Designing a minibinder against a Streptomyces Knr4/Smi1-like protein

A surface that mixes charged and oily side chains poses an awkward chemical problem: a binder has to cover the hydrophobic parts without stripping water from charges that it leaves unpaired. The site studied here, on a Knr4/Smi1-like domain-containing protein from Streptomyces, was such a surface. It combined a helical stretch of arginines and hydrophobic residues with loops carrying glycines and further charges. Everything said here about structures and binding came from computational prediction, and nothing was measured.

Target sequence: MHPAVERLTELVAPGPPRFRDWPAAERELGTTLPTDYRQLVETYGGGIFDETLWLLDPACPDDDYHLLAQAVRRAEILERLWEFEARPVQLEEPGTKVLPWAYIEGTGAMLYWLVKPEQEPDEWTVMFNEGRGPLWEHHHAHCASFLLAVLTRQGGTEYFPELPAAQHQFDSNDAILGQ

Starting sequence of the 73-residue minibinder: VDLKAAVDSASSERELVRALPEVARELLDEGDDDMFNVAYRVYVPASEELDEPDDDAEAQFAELLERYERRRR

A model of the two together, with the target as the first chain:
């Protein structure tokens, strides 16, 4: 198990492990996915940490929290946005793009991977965009390490509520969306 | 609702600021939360360029933001 995912399970108890057809998801997306992300989803499934950070899932029944649907939707929205403002400097290199992996509930803010075409997915780092404002932040962390840093209050962004110091929770898509 | 058309047809920042609340409202009415957020991002710098605030536009966006934040039911 990826070290950051193992550390997360010590903070937030996972439910039963989940299977995903990663080859099918990766074929549809057009890229392989980071090992830490795949293990996060297999460990927790899609769902929300601390009522704040919604992990996208290729098996989610709701497009708003579905990894592949959001990959398409975010690319469309960003192209519309860039009709009105400049790209962040991290996206100025040809072939560089973002892929979403999590949503900050209630805010329009998104967490992305910064994807460079010749970079291995396990090396992708995190980009944050606040949604309703011009801020982009580049975080030199992988997605599971970023999530761990947020929950342990050793990093993250100032643009979402400070999470509790202890007694973190995860609510799965099955529990929230299955109603 | 066409945000680009509204931006292209405005002849000044004040015209844009006055047009954007209706565009943003229509986007929320259609459930297009993402394009609402884009419309807000266009509004903010345009509003900051004004010599004096447009109180009506500010009030409309304050209402729309409250509405956006409540829609997760």
């Amino acid at each position: 198990m990826h070290p950051a995912v193992e550390r997360l399970t010590e903070l937030v108890a996972p439910g039963p492990p989940r299977f995903r057809d990663w080859p099918a998801a990766e074929r549809e997306l057009g890229t392989t996915l980071p090992t830490d992300y795949r293990q996060l989803v297999e460990t927790y499934g899609g769902g929300i940490f601390d009522e704040t950070l919604w992990l996208l899932d290729p098996a989610c029944p709701d497009d708003d929290y579905h990894l592949l649907a959001q990959a398409v939707r975010r690319a469309e929205i960003l192209e519309r946005l860039w009709e009105f403002e400049a790209r962040p400097v991290q996206l100025e290199e040809p072939g560089t793009k973002v892929l979403p992996w999590a949503y900050i509930e209630g805010t329009g803010a998104m967490l992305y991977w910064l994807v460079k075409p010749e970079q291995e997915p396990d090396e992708w780092t995190v980009m944050f965009n606040e949604g309703r404002g011009p801020l982009w932040e580049h975080h030199h962390a992988h997605c599971a390490s970023f999530l761990l840093a947020v929950l342990t209050r050793q990093g993250g962004t100032e643009y979402f509520p400070e999470l509790p110091a202890a007694q973190h929770q995860f609510d799965s898509n099955d529990a929230i969306l299955g109603q | 609702v066409d945000l680009k058309a509204a931006v292209d047809s405005a002849s000044s920042e004040r015209e844009l600021v006055r047009a954007l609340p209706e565009v943003a409202r229509e986007l929320l009415d259609e459930g297009d939360d993402d394009m609402f957020n884009v419309a807000y991002r266009v509004y903010v710098p345009a509003s900051e360029e004004l010599d004096e605030p447009d109180d009506d536009a500010e009030a409309q966006f304050a209402e729309l933001l409250e509405r956006y934040e409540r829609r997760r039911r």

Of the residues named below, those numbered 73 or higher belong to the target, and the rest to the binder. In the starting model, the binder's third helix supplied most of the interface. Its D34 formed salt bridges with target R73 and R74, M35 and V38 covered hydrophobic surface, and R41 paired with target E85 while hydrogen bonding to N129 and the backbone of G131 and G133. The first helix rested against target F84, and the fourth reached target R132. This was the first baseline, meaning the best design so far, from which each new design was made and against which it was judged.

The mutation V44->L, in the third helix, was predicted to be harmful. Valine had made no lasting contact with the target, and the longer leucine only grazed target R132. So marginal a contact did not explain the loss. V44 was retained.

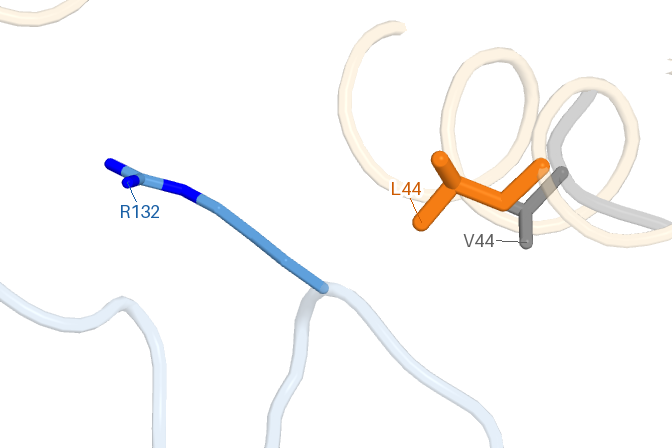
V44->L beside target R132, with the old side chain in gray, the new one in orange and the target in blue. Here and below, any dashes link polar atoms that lie close in one sampled model; the text counts only contacts that most of the models share.

With M35->Q in the third helix and R72->L in the fourth, the modelled interface deteriorated sharply. M35 had lain against target I77 and R80, while R72 had just brushed target E105. The mutant could not be placed reliably on the target. Putting a polar amide against isoleucine may have cost hydrophobic contact, but the two effects could not be separated, and both mutations were discarded.

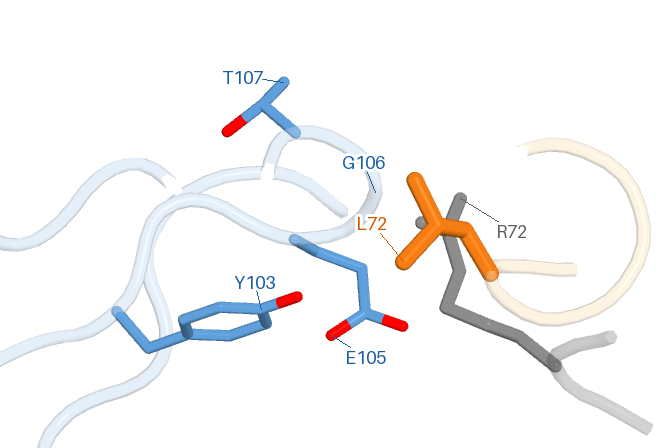
R72->L, shown with target Y103, E105, G106 and T107.

The design combining K4->E in the first helix with N37->F and P45->A in the third was predicted to strengthen binding. K4 had leaned on target F84, whereas E4 formed a salt bridge with target R80. F37 lay against target R132, as asparagine had, but offered a flat aromatic face, which generally suits arginine. A45 reached target F84, where proline had made no consistent contact. Elsewhere, binder L16 met F84 and L3 left it, while D34 lost I77 and M35 lost R80. No single mutation could be credited from this comparison, and all three entered the baseline.

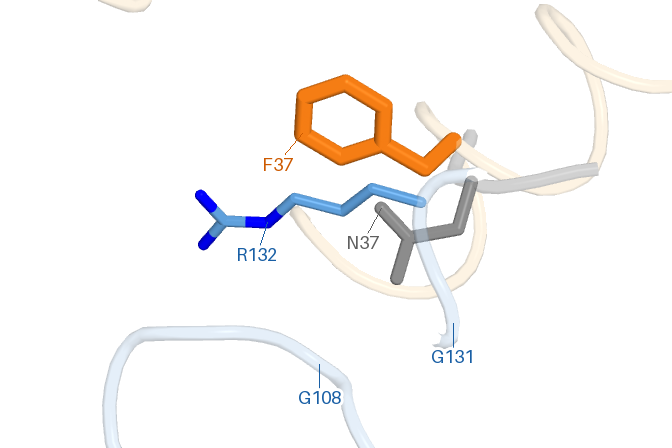
N37->F, shown with target G108, G131 and R132.

F37->Y and R41->E in the third helix, with Y68->W in the fourth, were predicted to be strongly deleterious. R41 had paired with target E85 and hydrogen bonded to the loop around R132. E41 lost those bonds, rested on F84 and brought a negative charge near E85. The binder shifted, with Y37 now hydrogen bonding to E85, while W68 stayed against R132 as tyrosine had. Charge repulsion was a plausible contributor, though it was not tested alone. The baseline stood.

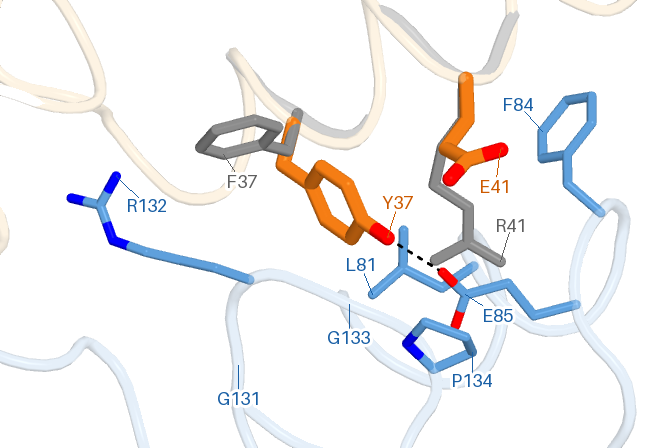
R41->E and F37->Y, with target residues including L81, F84, E85 and R132.

Y40->F and R41->Y, neighbors in the third helix, were predicted to weaken binding greatly. Y40 had only skimmed target R132, whereas R41 had been held between target L81, E85 and the R132 loop. No convincing bound arrangement emerged. Losing arginine seemed the likelier cause, since tyrosine has no positive charge and cannot donate the same spread of hydrogen bonds. Neither mutation was kept.

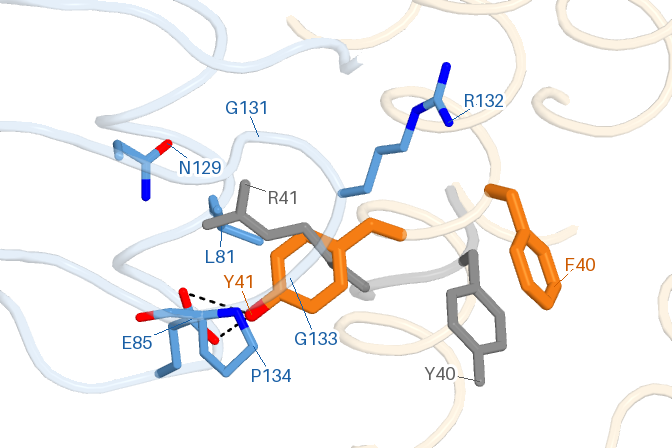
R41->Y and Y40->F, with target residues including L81, E85, N129 and R132.

The modelled interface improved with E69->D, in the fourth helix. Although E69 had paired with target R132 in the starting model, it had no stable partner in the baseline. D69 made that salt bridge again. As the charge was unchanged, the shorter, less flexible side chain may have held its carboxylate in a better place. Binder D34 also regained target I77, while M35 left I77, L16 left F84, and R72 no longer sat close to the like charge of R132. D69 was carried forward.

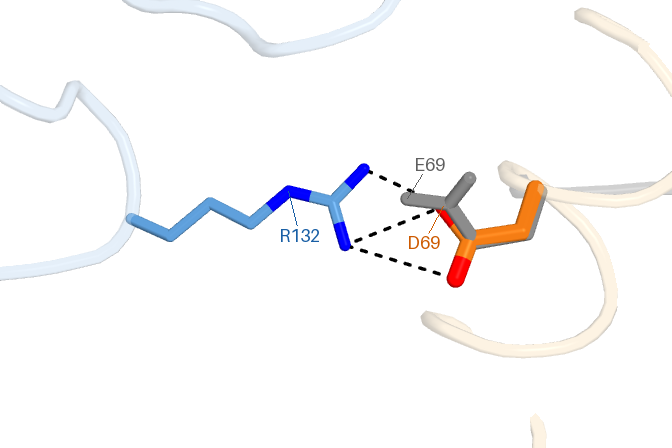
E69->D, shown with target R132.

A design with D32->A, in the loop before the third helix, and F37->G and V38->T within that helix was predicted to be very harmful. A32 gave up the salt bridge to target R73, and T38 lost valine's hold on target I77 and L81. F37 had covered target T107, G108 and R132, whereas G37 merely grazed L81 and F84 in a binder that now sat differently. Removing a charge pair and hydrophobic surface together probably left too little to hold the earlier arrangement. The design was dropped.

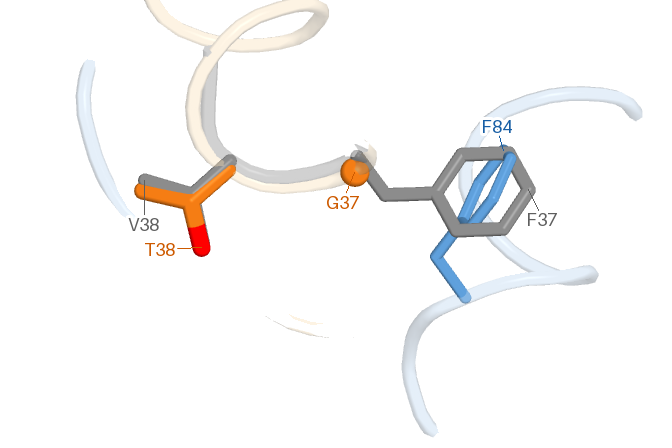
F37->G and V38->T, shown with target F84.

Pairing F37->Y with R41->T was predicted to weaken binding severely. The model no longer settled on a position for the binder, so the new side chains had no contacts to interpret. Threonine is neutral and presumably too short to span target E85 and the R132 loop as arginine had, but the change at position 37 could also have been responsible. The baseline was unchanged.

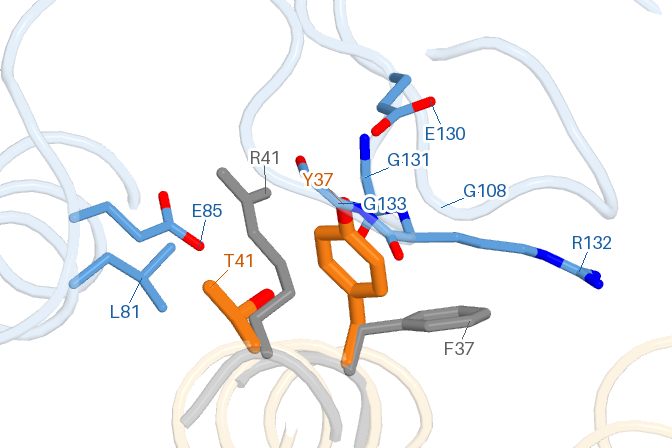
R41->T and F37->Y, with target residues including L81, E85, G108 and R132.

On its own, F37->Y was predicted to be highly deleterious. Phenylalanine had fitted against target T107, G108 and R132. Tyrosine instead met I77 and G131, hydrogen bonding to the G131 backbone. The whole binder shifted, costing D34 its salt bridge to target R74 and V38 its contact with I77. The added hydroxyl apparently could not be accommodated where the ring had been, and a new hydrogen bond did not repay the disruption. This also meant that the earlier designs containing Y37 could not be blamed on position 41 alone. F37 stayed.

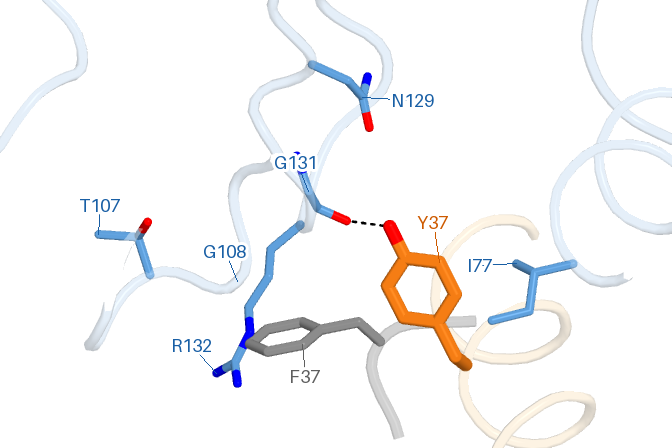
F37->Y, with target residues including I77, T107, G108, G131 and R132.

V7->I in the first helix and V42->I in the third were together predicted to be beneficial. Both valines had touched target F84, and both isoleucines still did, while binder R41 added close contact with its partner E85. An extra carbon on each side chain may have filled the space around the F84 ring more completely, although their separate contributions were unknown. Both joined the baseline.

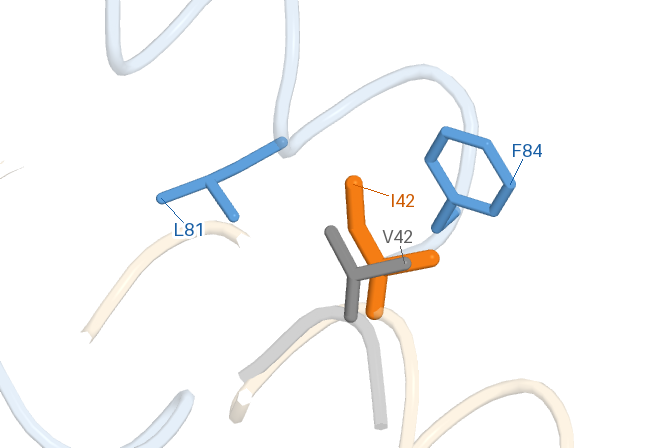
V42->I, shown with target L81 and F84.

The combination of D8->E, L27->A and D55->E, in the first, second and fourth helices respectively, was predicted to be neutral. None of these positions engaged the target before or after mutation. Binder I42 picked up target R80 and V38 lost L81, with no evident net effect. The mutations were not adopted.

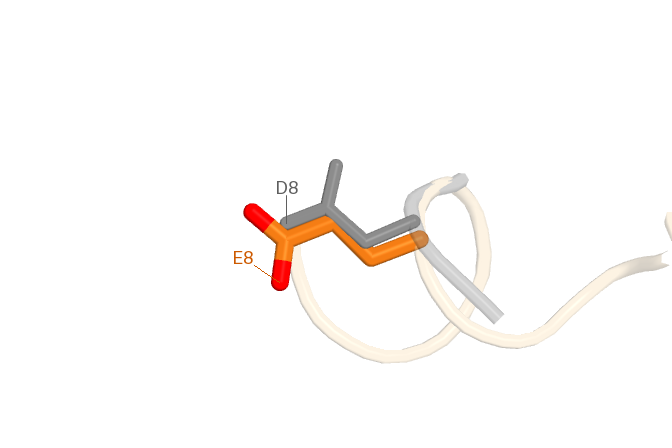
D8->E, with no target residue near enough to be drawn.

When E4->Q, F37->Y and R41->Y were made together, the modelled interface deteriorated badly. The mutations removed the charges that had paired with target R80 and E85 and altered the ring lying on G108 and R132. No dependable placement was found. Since Y37 had been damaging by itself, the design said little about positions 4 and 41, and it was set aside.

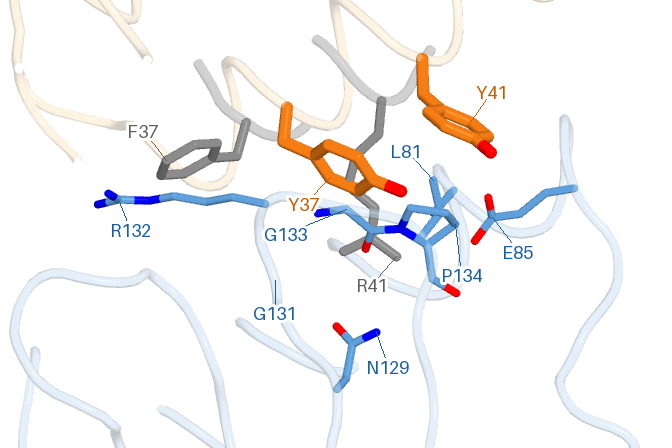
R41->Y and F37->Y, with target residues including L81, E85, N129 and R132.

F37->D with R72->A was predicted to weaken binding. D37 traded the ring's contact with target G108 and R132 for a salt bridge to R132, and binder Y68 also came against that arginine. A72 lost the contact that R72 had made with target G106. A salt bridge competing with water may have been worth less than the aromatic surface it replaced, though shortening residue 72 could have shared the cost. Neither mutation was carried forward.

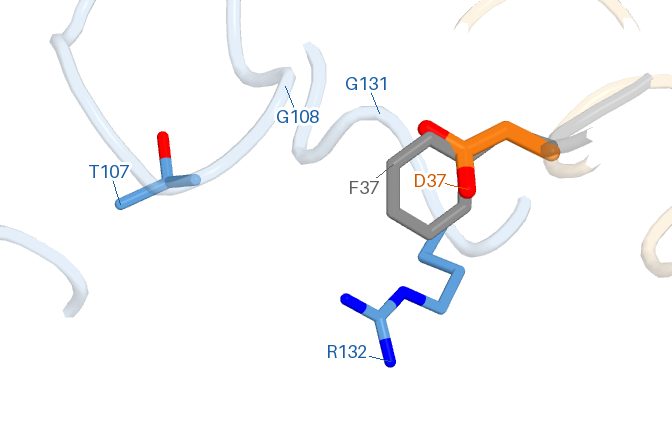
F37->D, shown with target T107, G108, G131 and R132.

The design carrying I7->W and R41->S was predicted to be severely harmful. I7 had sat against target F84, and R41 had linked E85 to N129 and the adjoining loop. The mutant had no well-defined position on the target. Serine was probably too small to maintain that link, and tryptophan may have crowded F84. The baseline remained.

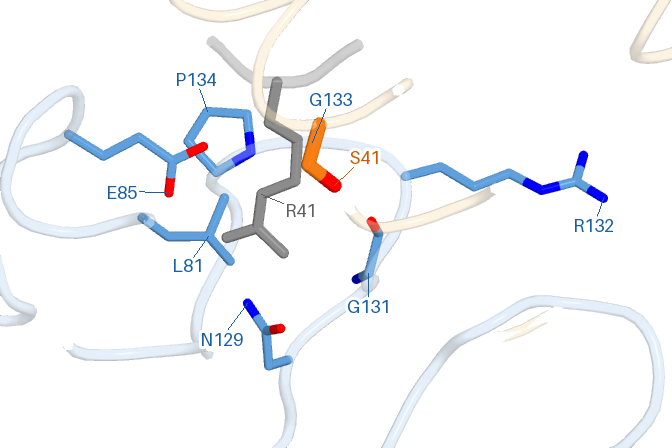
R41->S, with target residues including E85, N129, G131 and G133.

D34->E and R41->Y, both in the third helix, were predicted to weaken binding markedly. D34 had paired with target R73 and R74 and touched I77, while R41 had bonded to E85 and the R132 loop. Again the binder's position was uncertain. Glutamate preserved the charge at position 34, which made the loss of arginine the stronger suspect, but its added length could have mattered too. Both were rejected.

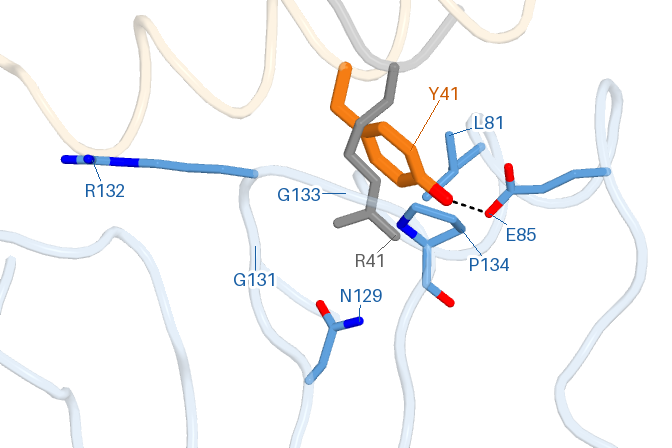
R41->Y, with target residues including L81, E85, N129 and G133.

V1->M at the amino terminus, E26->Q in the second helix and A62->E in the fourth were predicted to be harmless, though without benefit. Neither the old nor the new side chains held any persistent contact with the target, which probably explained why even changes of charge were tolerated. The baseline was kept.

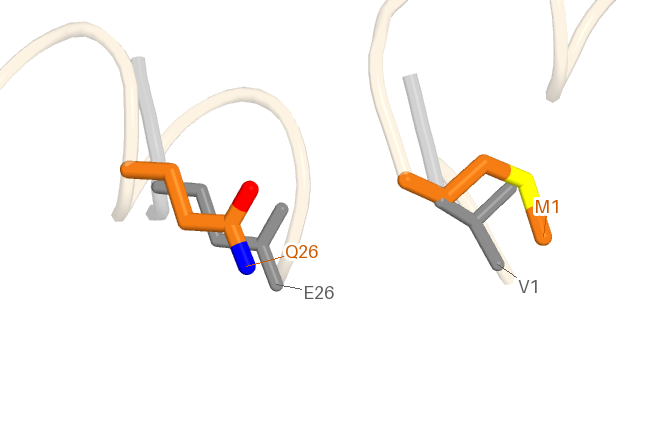
V1->M and E26->Q, with no target residue near enough to be drawn.

F37->N, a return to the starting residue, was predicted to be deleterious. Asparagine touched target G131 in place of G108 and R132. Binder R41 was disturbed as well, exchanging its hydrogen bond to the G131 backbone for one to the backbone of E130 and fitting less closely against E85. This single mutation showed that phenylalanine contributed in its own right, perhaps by both covering R132 and leaving G131 free for R41. F37 was retained.

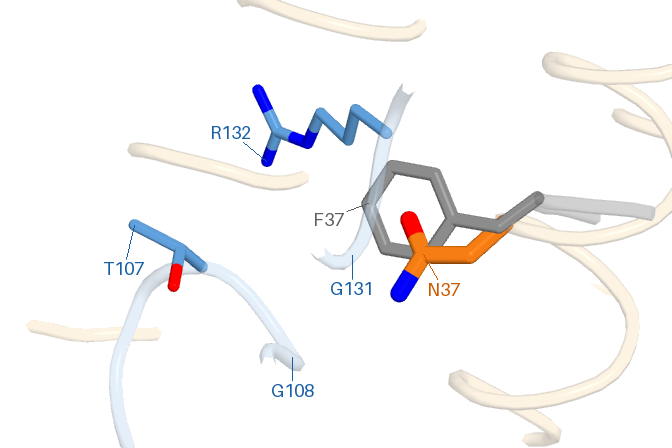
F37->N, shown with target T107, G108, G131 and R132.

The best design overall therefore carried K4->E, V7->I, N37->F, V42->I, P45->A and E69->D. Its modelled interface was greatly improved over the start and was predicted with confidence.

Final sequence: VDLEAAIDSASSERELVRALPEVARELLDEGDDDMFFVAYRIYVAASEELDEPDDDAEAQFAELLERYDRRRR

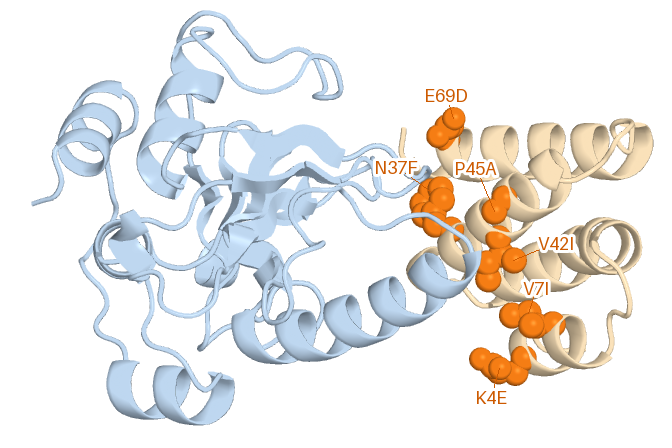
The whole final complex, with the target in pale blue, the binder in pale orange and the side chains that differ from the start as orange spheres.

Against this target, the predictions favored a binder built around its third helix, with arginine at position 41 and phenylalanine at 37. R41 lay along target L81, paired with E85 and hydrogen bonded to N129 and the backbone of G131 and G133. Every design replacing it with glutamate, tyrosine, threonine or serine fared far worse, although it was never changed alone. At position 37, a plain aromatic ring against target G108 and R132 was preferred. Asparagine was worse and tyrosine much worse, and the designs containing aspartate or glycine also lost ground.

Around that center, the models favored hydrophobic side chains on the target's helical patch, with I7, I42 and A45 surrounding F84 and V38 covering I77 and L81. They also favored acidic residues facing the target's arginines: E4 at R80, D32 at R73, D34 at R73 and R74, and D69 at R132, where aspartate outperformed glutamate. Apart from D69, these preferences rested on contacts and grouped mutations. Changes away from the interface brought no predicted gain. The changes to avoid were those that removed R41, added a hydroxyl to F37, or exchanged hydrophobic contact for polar groups, even when the model showed a new hydrogen bond or salt bridge in return.